An antibody Fv against a Deinococcus PadR family regulator

Let us begin with a tyrosine, set on a helix of the target and met by aromatic side chains from both halves of an antibody. The target is a PadR family transcriptional regulator from Deinococcus, and our binder is an Fv.

Target sequence: MPVLGAQFHILFSLLDGEKHGYAIMKAVQEDTRGRLKLGPATLYTNLKKMLAQGLIAETEKEEQSERRRYYQLSDQGRTLVEDELQQLEATLNLARQRRITGA

Starting design: VH: EVQLQQSGVELVRAGSSVKMSCKASGYTNTEYLMNWVKQRPGQGLEWIGYNITGIDQIAYNEKFKGKTTLTVDKSSSTAYMQLRSLTSEDSAVYFCARGGSGDGPFASYYWGQGTTLTVSS VL: DIQMTQIPSSLSASLGDRVSISCRASQDINNFLNWYQQKPDGTIKLLIYFASKLASGVPSRFSGSGSGTDYSLTISNLEQEDIATYFCQQWNSNPWTFGGGTKLEIK

Predicted starting complex, target first:
């Protein structure tokens, strides 16, 4: 199981645009190479939390006679994920300096 | 509009296997969750499992895990459920049910007409 | 497994009536609850998802409410076409489970 959890991977999946729930599940599974497979309840529990935290926003659209709910990063959510990526890069650079990657 | 057409009535012997189909027609997309549900006569509904078809993520009710295999033929937009080692307890109507492509497996569910399975001893 | 207790098991009402059907979960299901209608011919359709959201194409006389462990489906201004069996279903935890159903008849 990846150390970074569902919240990070959901936010990361939204960096390239808004997605509806199925698309988020697919992106997270692909981005983690199958290491994280979100079920419906886990997905929507995390989406509810991140909506309440102001990290994402939702839009409802009518498509093909269906109502669809899309999620996108807020400014706060984008900053959060981008800061985390910078921290991960810094951590990776430290690991290389200490010669502990690749083992 | 999406319509789910299930395979016809099945009459089979105890101990054998059966494979049912559920084919989508009309406007369809490849990104959906397909549920399978059992309804015994005079009883309620029992969830068997789902397949999230575009990413091949399968979940089973543990009660059915040794009994069933869920598969999808993407080229024909057909989902399948195989039941093995049939007993009279398997006599039921079996439904496929598809979530919409949008907000999870629950929005705008589409249901097949059901396949009636009768297991003879 | 999360047990879904649905009451009443059957119900007889008159055209134009308002009725409510109760669904109680054995533990918190976080509004991950759907309501389905099964017509006498066996066909099933979604009425309500996420406890309170009306499915596309469903008349507004159907509504859902509740939270935590206690949920309800309300049907206002009953019509002849509402003769059916109604099921709640939780999707909070595997296995997903249904209530025992409520058979609605119109007097």

Every structure we discuss is predicted, and every effect is computed from those predictions, with nothing measured. Binder residues carry the label VH or VL and are numbered sequentially along each chain; unlabelled residues belong to the target. Each candidate is made from the running best, initially the starting design.

1. We start with VL Y49I + W91F. Framework residue VL Tyr49 has no steady contact, while VL Trp91 lies against Pro40, Ala41 and our tyrosine, Tyr44. Once these substitutions are made, the binder is predicted to grip far more loosely than the running best. VL Phe91 only grazes Ala41, and VL Phe32 loses that residue. The smaller ring probably cannot span the patch, though the framework change may contribute.

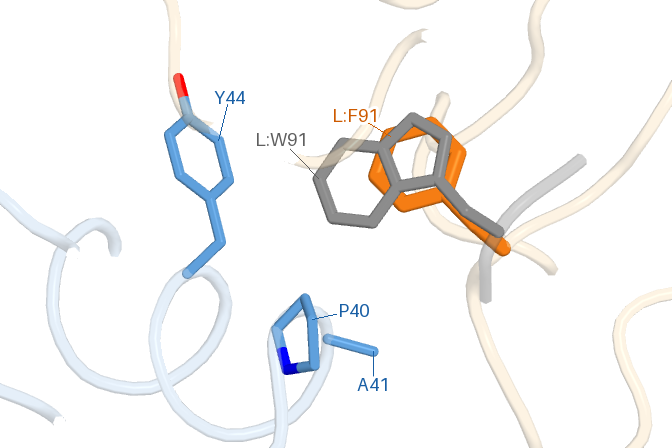
VL W91F beside target Pro40, Ala41 and Tyr44, with the old side chain gray, the new one orange and target residues blue. In every panel, a dashed line is a polar contact in that particular model; only those that persist from model to model count as bonds in the text.

2. Next comes VL F32G + F50Q. Both phenylalanines touch Tyr44, and VL Phe32 also meets Ala41. The prediction labels this pair affinity-reducing. VL Gln50 keeps Tyr44 and hydrogen-bonds to it, but VL Gly32 holds nothing and VL Trp91 loses Pro40. The lost aromatic packing seems to outweigh the polar gains, which include a bond from VL Asn30 to Lys48.

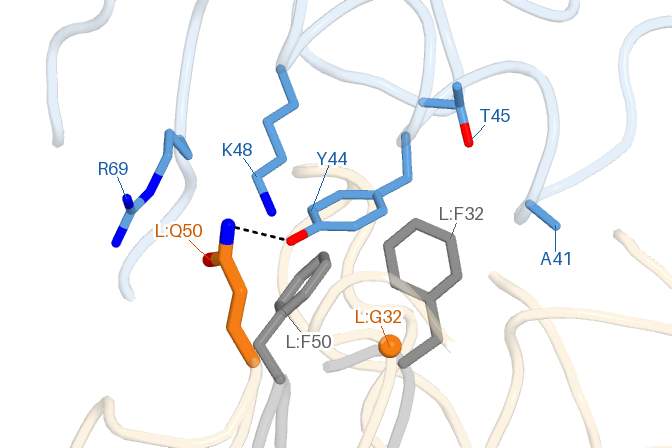
VL F32G + F50Q with target Ala41, Tyr44 and Lys48.

3. Now take VH Y32K + I55R. VH Tyr32 brushes Tyr22, while VH Ile55 rests on Lys26 and hydrogen-bonds through its backbone to Gln29. The model suggests that this leaves affinity far lower than before. It cannot place the binder reliably, so we have no new contacts to read. Added positive charge near Lys26 is one possible cause.

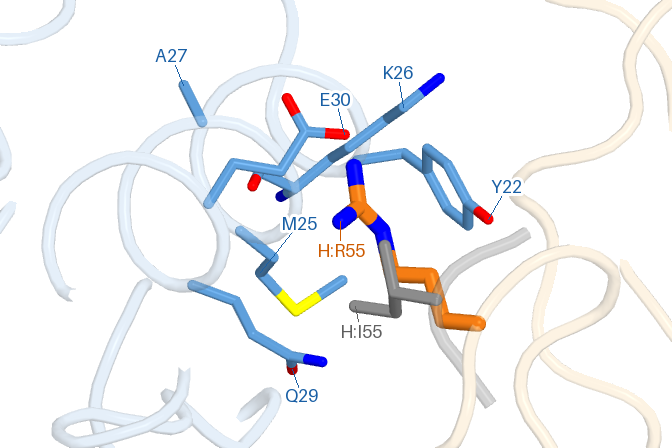
VH I55R, laid onto the earlier design's pose, with target Met25, Lys26 and Gln29.

4. In VH G104S + VL S56R, the glycine skims Tyr44 and the original serine has no stable partner. What happens to predicted binding is that it stays about level, so we keep the starting design. Neither new side chain settles on the target, which probably explains the indifference, although VH Ile55 picks up Met25.

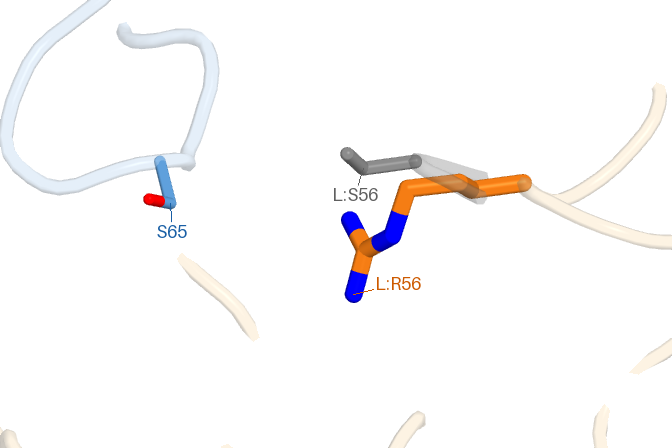
VL S56R with target Ser65.

5. Consider VH D103L + P105E, in CDR-H3. VH Asp103 lies against Arg69, forms a salt bridge with it and hydrogen-bonds to Tyr71; VH Pro105 has no steady contact. Note that the pair is expected to leave the complex about as strong as before. VH Leu103 keeps only the packing, while VH Glu105 meets Tyr22, bonds to it through the backbone and hydrogen-bonds to Tyr44. Gains and losses may cancel.

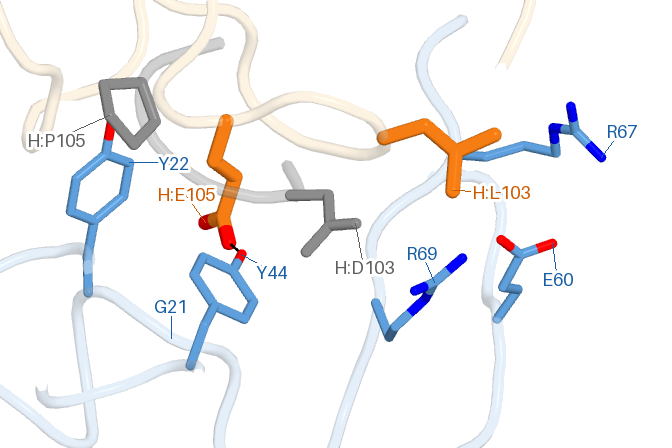
VH D103L + P105E with target Tyr22, Tyr44 and Arg69, the old binder laid onto the new pose.

6. We turn to VH N29G + I55L. VH Asn29 grazes Arg68, and VH Ile55 holds Lys26 and Gln29. With both changed, the modelled grip is about as tight as that of the running best. VH Gly29 makes no contact, and VH Ser101 gains a backbone bond to Glu66. VH Leu55 keeps the old partners and takes over Met25 from VH Ile52, which looks like a redistribution of similar packing.

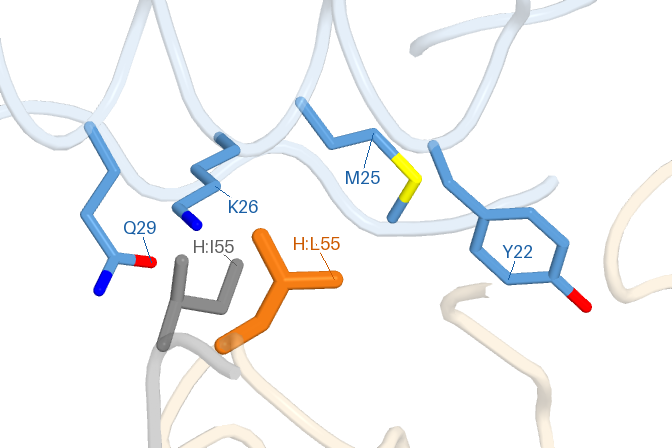
VH I55L with target Met25, Lys26 and Gln29.

7. VL N31E + S56Y changes two residues that have no lasting contact with the target. The computed verdict is affinity-neutral. VL Glu31 just reaches Lys48, while VL Tyr56 leans on Glu62 and Ser65 and hydrogen-bonds to the glutamate. VH Thr53 also gains a backbone bond to Tyr22. The contacts do not explain why these additions bring no benefit.

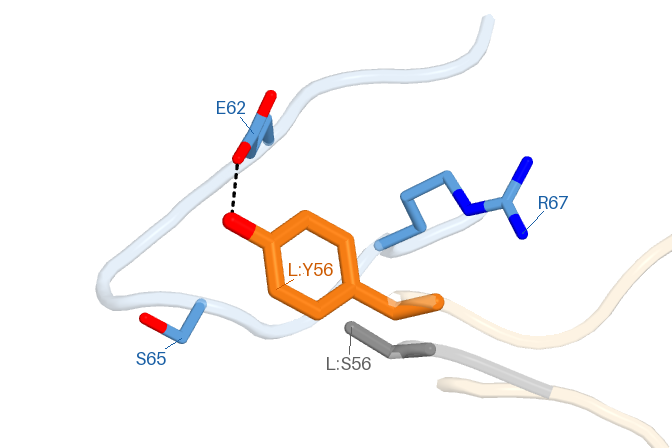
VL S56Y with target Glu62, Ser65 and Arg67.

8. Here is VH D103F + VL W91F. The aspartate engages Arg69 and Tyr71, and the tryptophan covers Pro40, Ala41 and Tyr44. The model puts affinity far lower than before. VH Phe103 finds no partner, VL Phe91 scarcely reaches Ala41, and VL Phe32 loses that residue. The VL losses repeat those of candidate 1, which casts suspicion on the shared substitution.

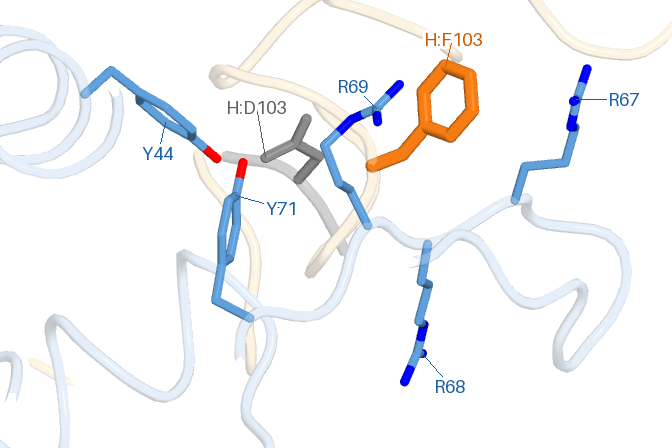
VH D103F with target Tyr44, Arg69 and Tyr71.

9. With VH I55Y + F106S, we replace the isoleucine at Lys26 and Gln29 and a phenylalanine resting on Pro40 and Tyr44. Binding, as predicted, roughly stays put. VH Ser106 only skims Pro40, but VH Tyr55 spreads over His20, Tyr22, Ala23 and Lys26 and hydrogen-bonds to the histidine. A ring gained in one place may pay for a ring lost in another.

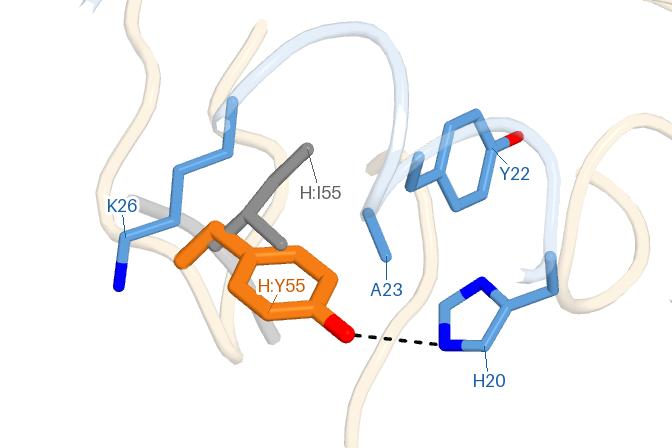
VH I55Y with target His20, Tyr22, Ala23 and Lys26, the old binder laid onto the new pose.

10. Now consider VH E31Y + VL F50R. VH Glu31 sits against Tyr22, and VL Phe50 against Tyr44. This pair is expected to strengthen the complex, and it becomes the running best, carrying both substitutions forward. VH Tyr31 reaches His20 as well as Tyr22, while VL Arg50 retains Tyr44. Broader aromatic packing is a plausible reason, but we cannot divide the credit. CDR-H3 also sits differently in this design, with VH Arg98 forming a salt bridge to Glu66.

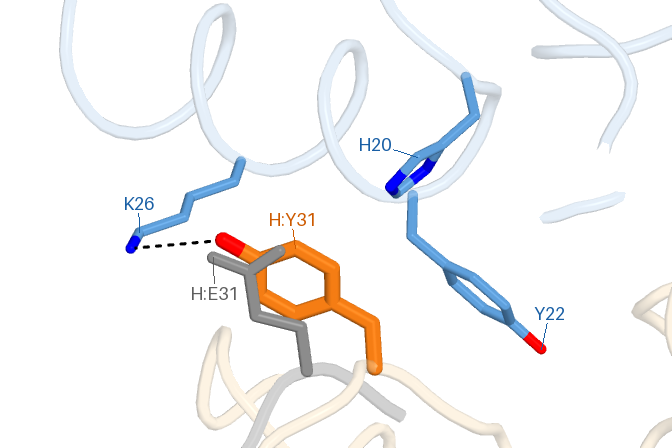
VH E31Y with target His20, Tyr22 and Lys26.

11. From there we try VH Y31Q + S101R. VH Tyr31 covers His20 and Tyr22, and VH Ser101 now nestles against Glu66 and Arg67. Once they are replaced, the binder is predicted to hold more loosely than the running best. VH Gln31 keeps only Tyr22, and VH Arg101 merely brushes Arg67. Losing the ring may matter, as may putting a long, positive side chain beside a target arginine.

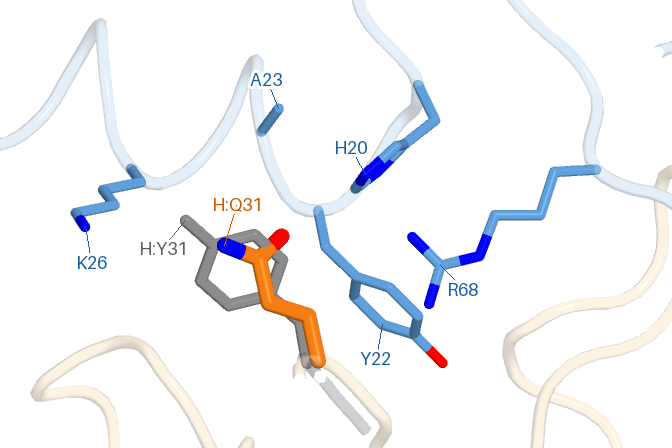
VH Y31Q with target His20, Tyr22 and Lys26.

12. Next is VH D103V + VL W91F. In the running best, VH Asp103 bonds through its backbone to Tyr44, and VL Trp91 still spans Pro40, Ala41 and Tyr44. The prediction marks this as strongly affinity-reducing. No trustworthy arrangement of the complex emerges, so contacts cannot tell us why. The result does fit the earlier candidates that lacked the tryptophan.

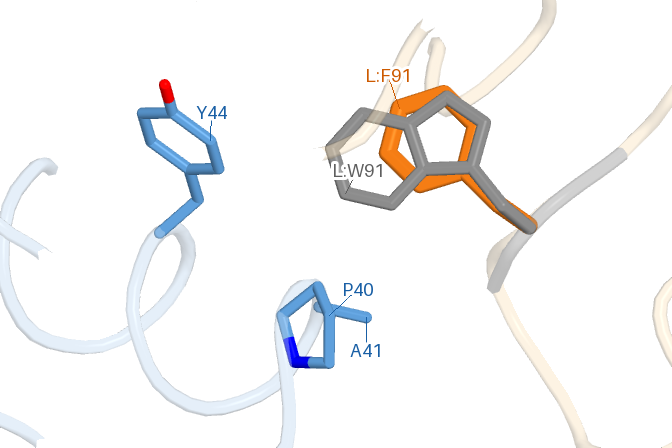
VL W91F, laid onto the earlier design's pose, with target Pro40, Ala41 and Tyr44.

13. VH Y31R + VL F32A replaces the tyrosine at His20 and Tyr22 and the phenylalanine at Ala41 and Tyr44. The model suggests that affinity ends up lower. VL Ala32 keeps only Tyr44. VH Arg31 touches Tyr22 and Lys26, bringing like charges together, and the salt bridge to Glu66 disappears. Repulsion and reduced packing probably outweigh new bonds to Gln64 and Arg69.

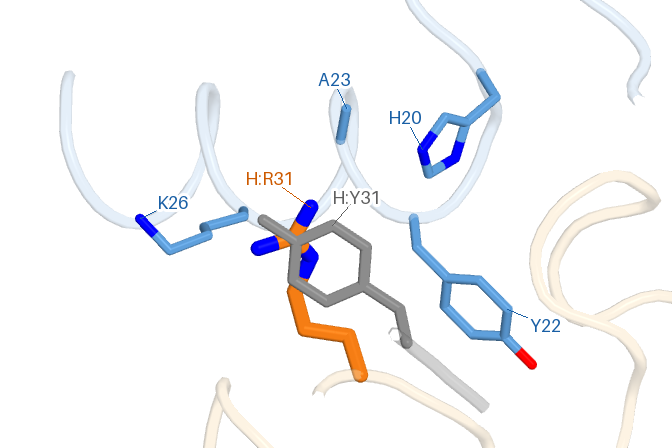
VH Y31R with target His20, Tyr22 and Lys26.

14. Look now at VH G102T + F106Y. VH Gly102 pairs backbone to backbone with Arg67, and VH Phe106 lies among Tyr22, Met25, Pro40, Leu43 and Tyr44. What happens to computed binding is that it goes down. VH Thr102 only grazes Arg68, and VH Tyr106 retains just Pro40 and Tyr44. The loop may need glycine's flexibility, or the largely nonpolar pocket may resist a hydroxyl.

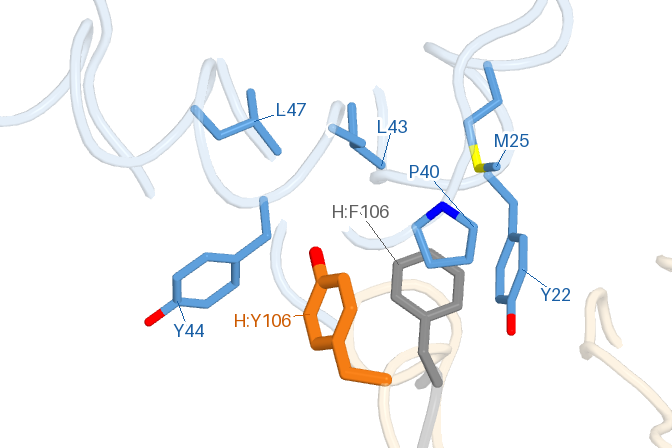
VH F106Y with target Tyr22, Met25, Pro40, Leu43 and Tyr44.

15. VH G102S + D103P changes the neighbours whose backbones bond to Arg67 and Tyr44, respectively. Note that this is expected to weaken the complex greatly. The binder shifts, neither new residue holds the target, and contacts with Tyr22 and Glu66 are lost elsewhere. Proline restricts the backbone and lacks an amide hydrogen, so together with the loss of glycine it plausibly reshapes the loop.

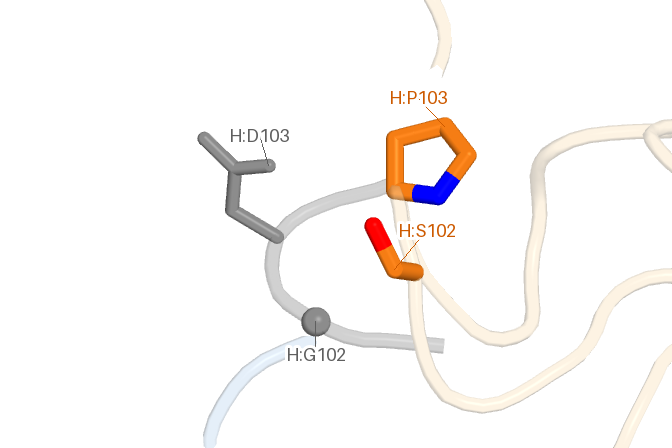
VH G102S + D103P, the old binder laid onto the new pose, with no target residue near enough to draw.

16. In VH Q57V + D103W, the glutamine lightly touches Met25, Gln29, Leu38 and Gly39, and the aspartate has its backbone bond to Tyr44. With these substitutions made, the predicted grip is far looser. VH Val57 meets Lys26, but VH Trp103 finds no partner, and the Glu66 salt bridge goes, along with some contacts to Tyr22. The bulky ring may disturb the seating of CDR-H3.

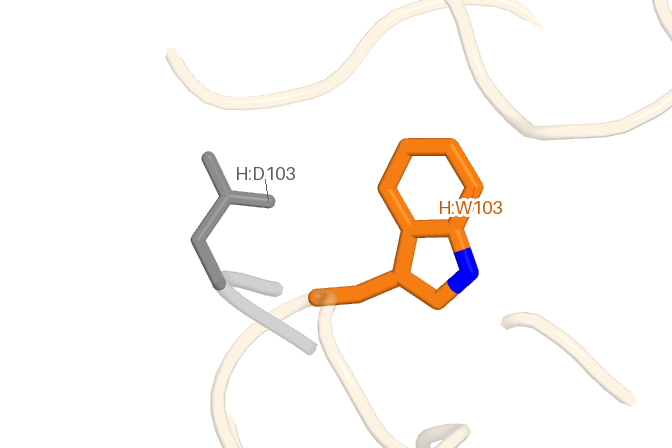
VH D103W, the old binder laid onto the new pose, with no target residue near enough to draw.

17. Take VH S101F + D103N, where the serine lies against Glu66 and Arg67 and the aspartate bonds to Tyr44. The computed verdict is affinity-reducing. VH Phe101 reaches Tyr22 and makes a backbone bond to Glu66, while VH Asn103 bonds to Arg69 instead of Tyr44. VH Arg98 again loses its salt bridge, which the new contacts apparently cannot make up for.

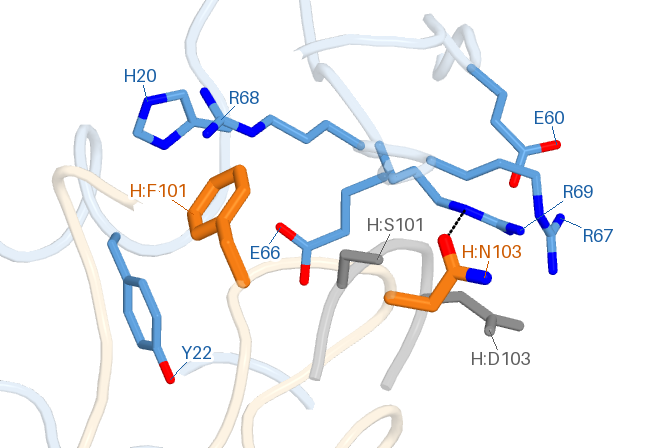
VH S101F + D103N with target Tyr22, Glu66, Arg67 and Arg69.

18. We turn to VH I55V + P105I. VH Ile55 rests on Lys26, while VH Pro105 touches Tyr22 and Tyr44 and has a backbone bond to Tyr22. The model suggests that this leaves affinity higher than before, and both substitutions join the running best. VH Val55 fits against Tyr22, Met25 and Lys26, its backbone bonding to Gln29. VH Ile105 keeps the Tyr22 contacts but gives up Tyr44. The shorter valine may let CDR-H2 settle closer, though neither change is tested alone.

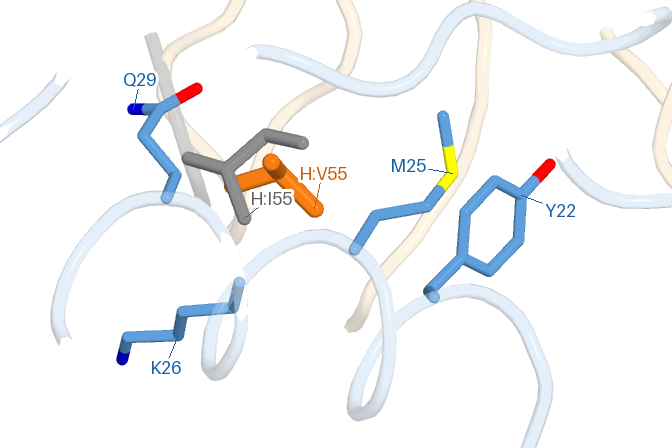
VH I55V with target Tyr22, Met25, Lys26 and Gln29.

The overall best is therefore candidate 18, which carries VH E31Y + I55V + P105I and VL F50R. It is predicted to bind better than the starting design, and its interface is modelled with confidence.

Final design: VH: EVQLQQSGVELVRAGSSVKMSCKASGYTNTYYLMNWVKQRPGQGLEWIGYNITGVDQIAYNEKFKGKTTLTVDKSSSTAYMQLRSLTSEDSAVYFCARGGSGDGIFASYYWGQGTTLTVSS VL: DIQMTQIPSSLSASLGDRVSISCRASQDINNFLNWYQQKPDGTIKLLIYRASKLASGVPSRFSGSGSGTDYSLTISNLEQEDIATYFCQQWNSNPWTFGGGTKLEIK

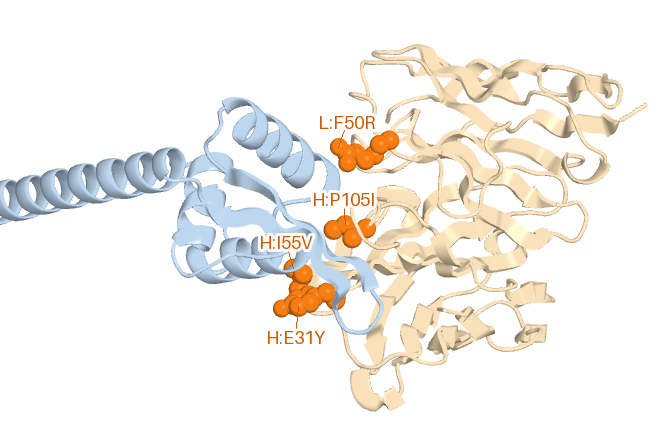
The whole final complex, with the target pale blue, the binder pale orange and side chains that differ from the start as orange spheres.

So what does this target want? Because substitutions come in pairs, our answer is an inference. Around Pro40, Ala41 and Tyr44, the predictions favor aromatic cover, above all VL Trp91, with VL Phe32 beside it. VH Tyr50 and VL Trp96 also cover Pro40 but remain untested, and VL position 50 accepts arginine.

Along His20, Tyr22, Met25 and Lys26, they favor tyrosine at VH 31 and an uncharged, hydrophobic residue at VH 55, valine in the best design. VH Phe106 links the two patches, and VH Ile105 adds nonpolar packing at Tyr22. They also favor keeping VH Ser101, Gly102 and Asp103, apparently for a loop shape that supports backbone bonds to Arg67 and Tyr44 and the salt bridge from VH Arg98 to Glu66.

The predictions argue against shrinking VL Trp91 or VL Phe32, placing positive charge near Lys26, and crowding or stiffening VH 101 to 103 once that loop is seated.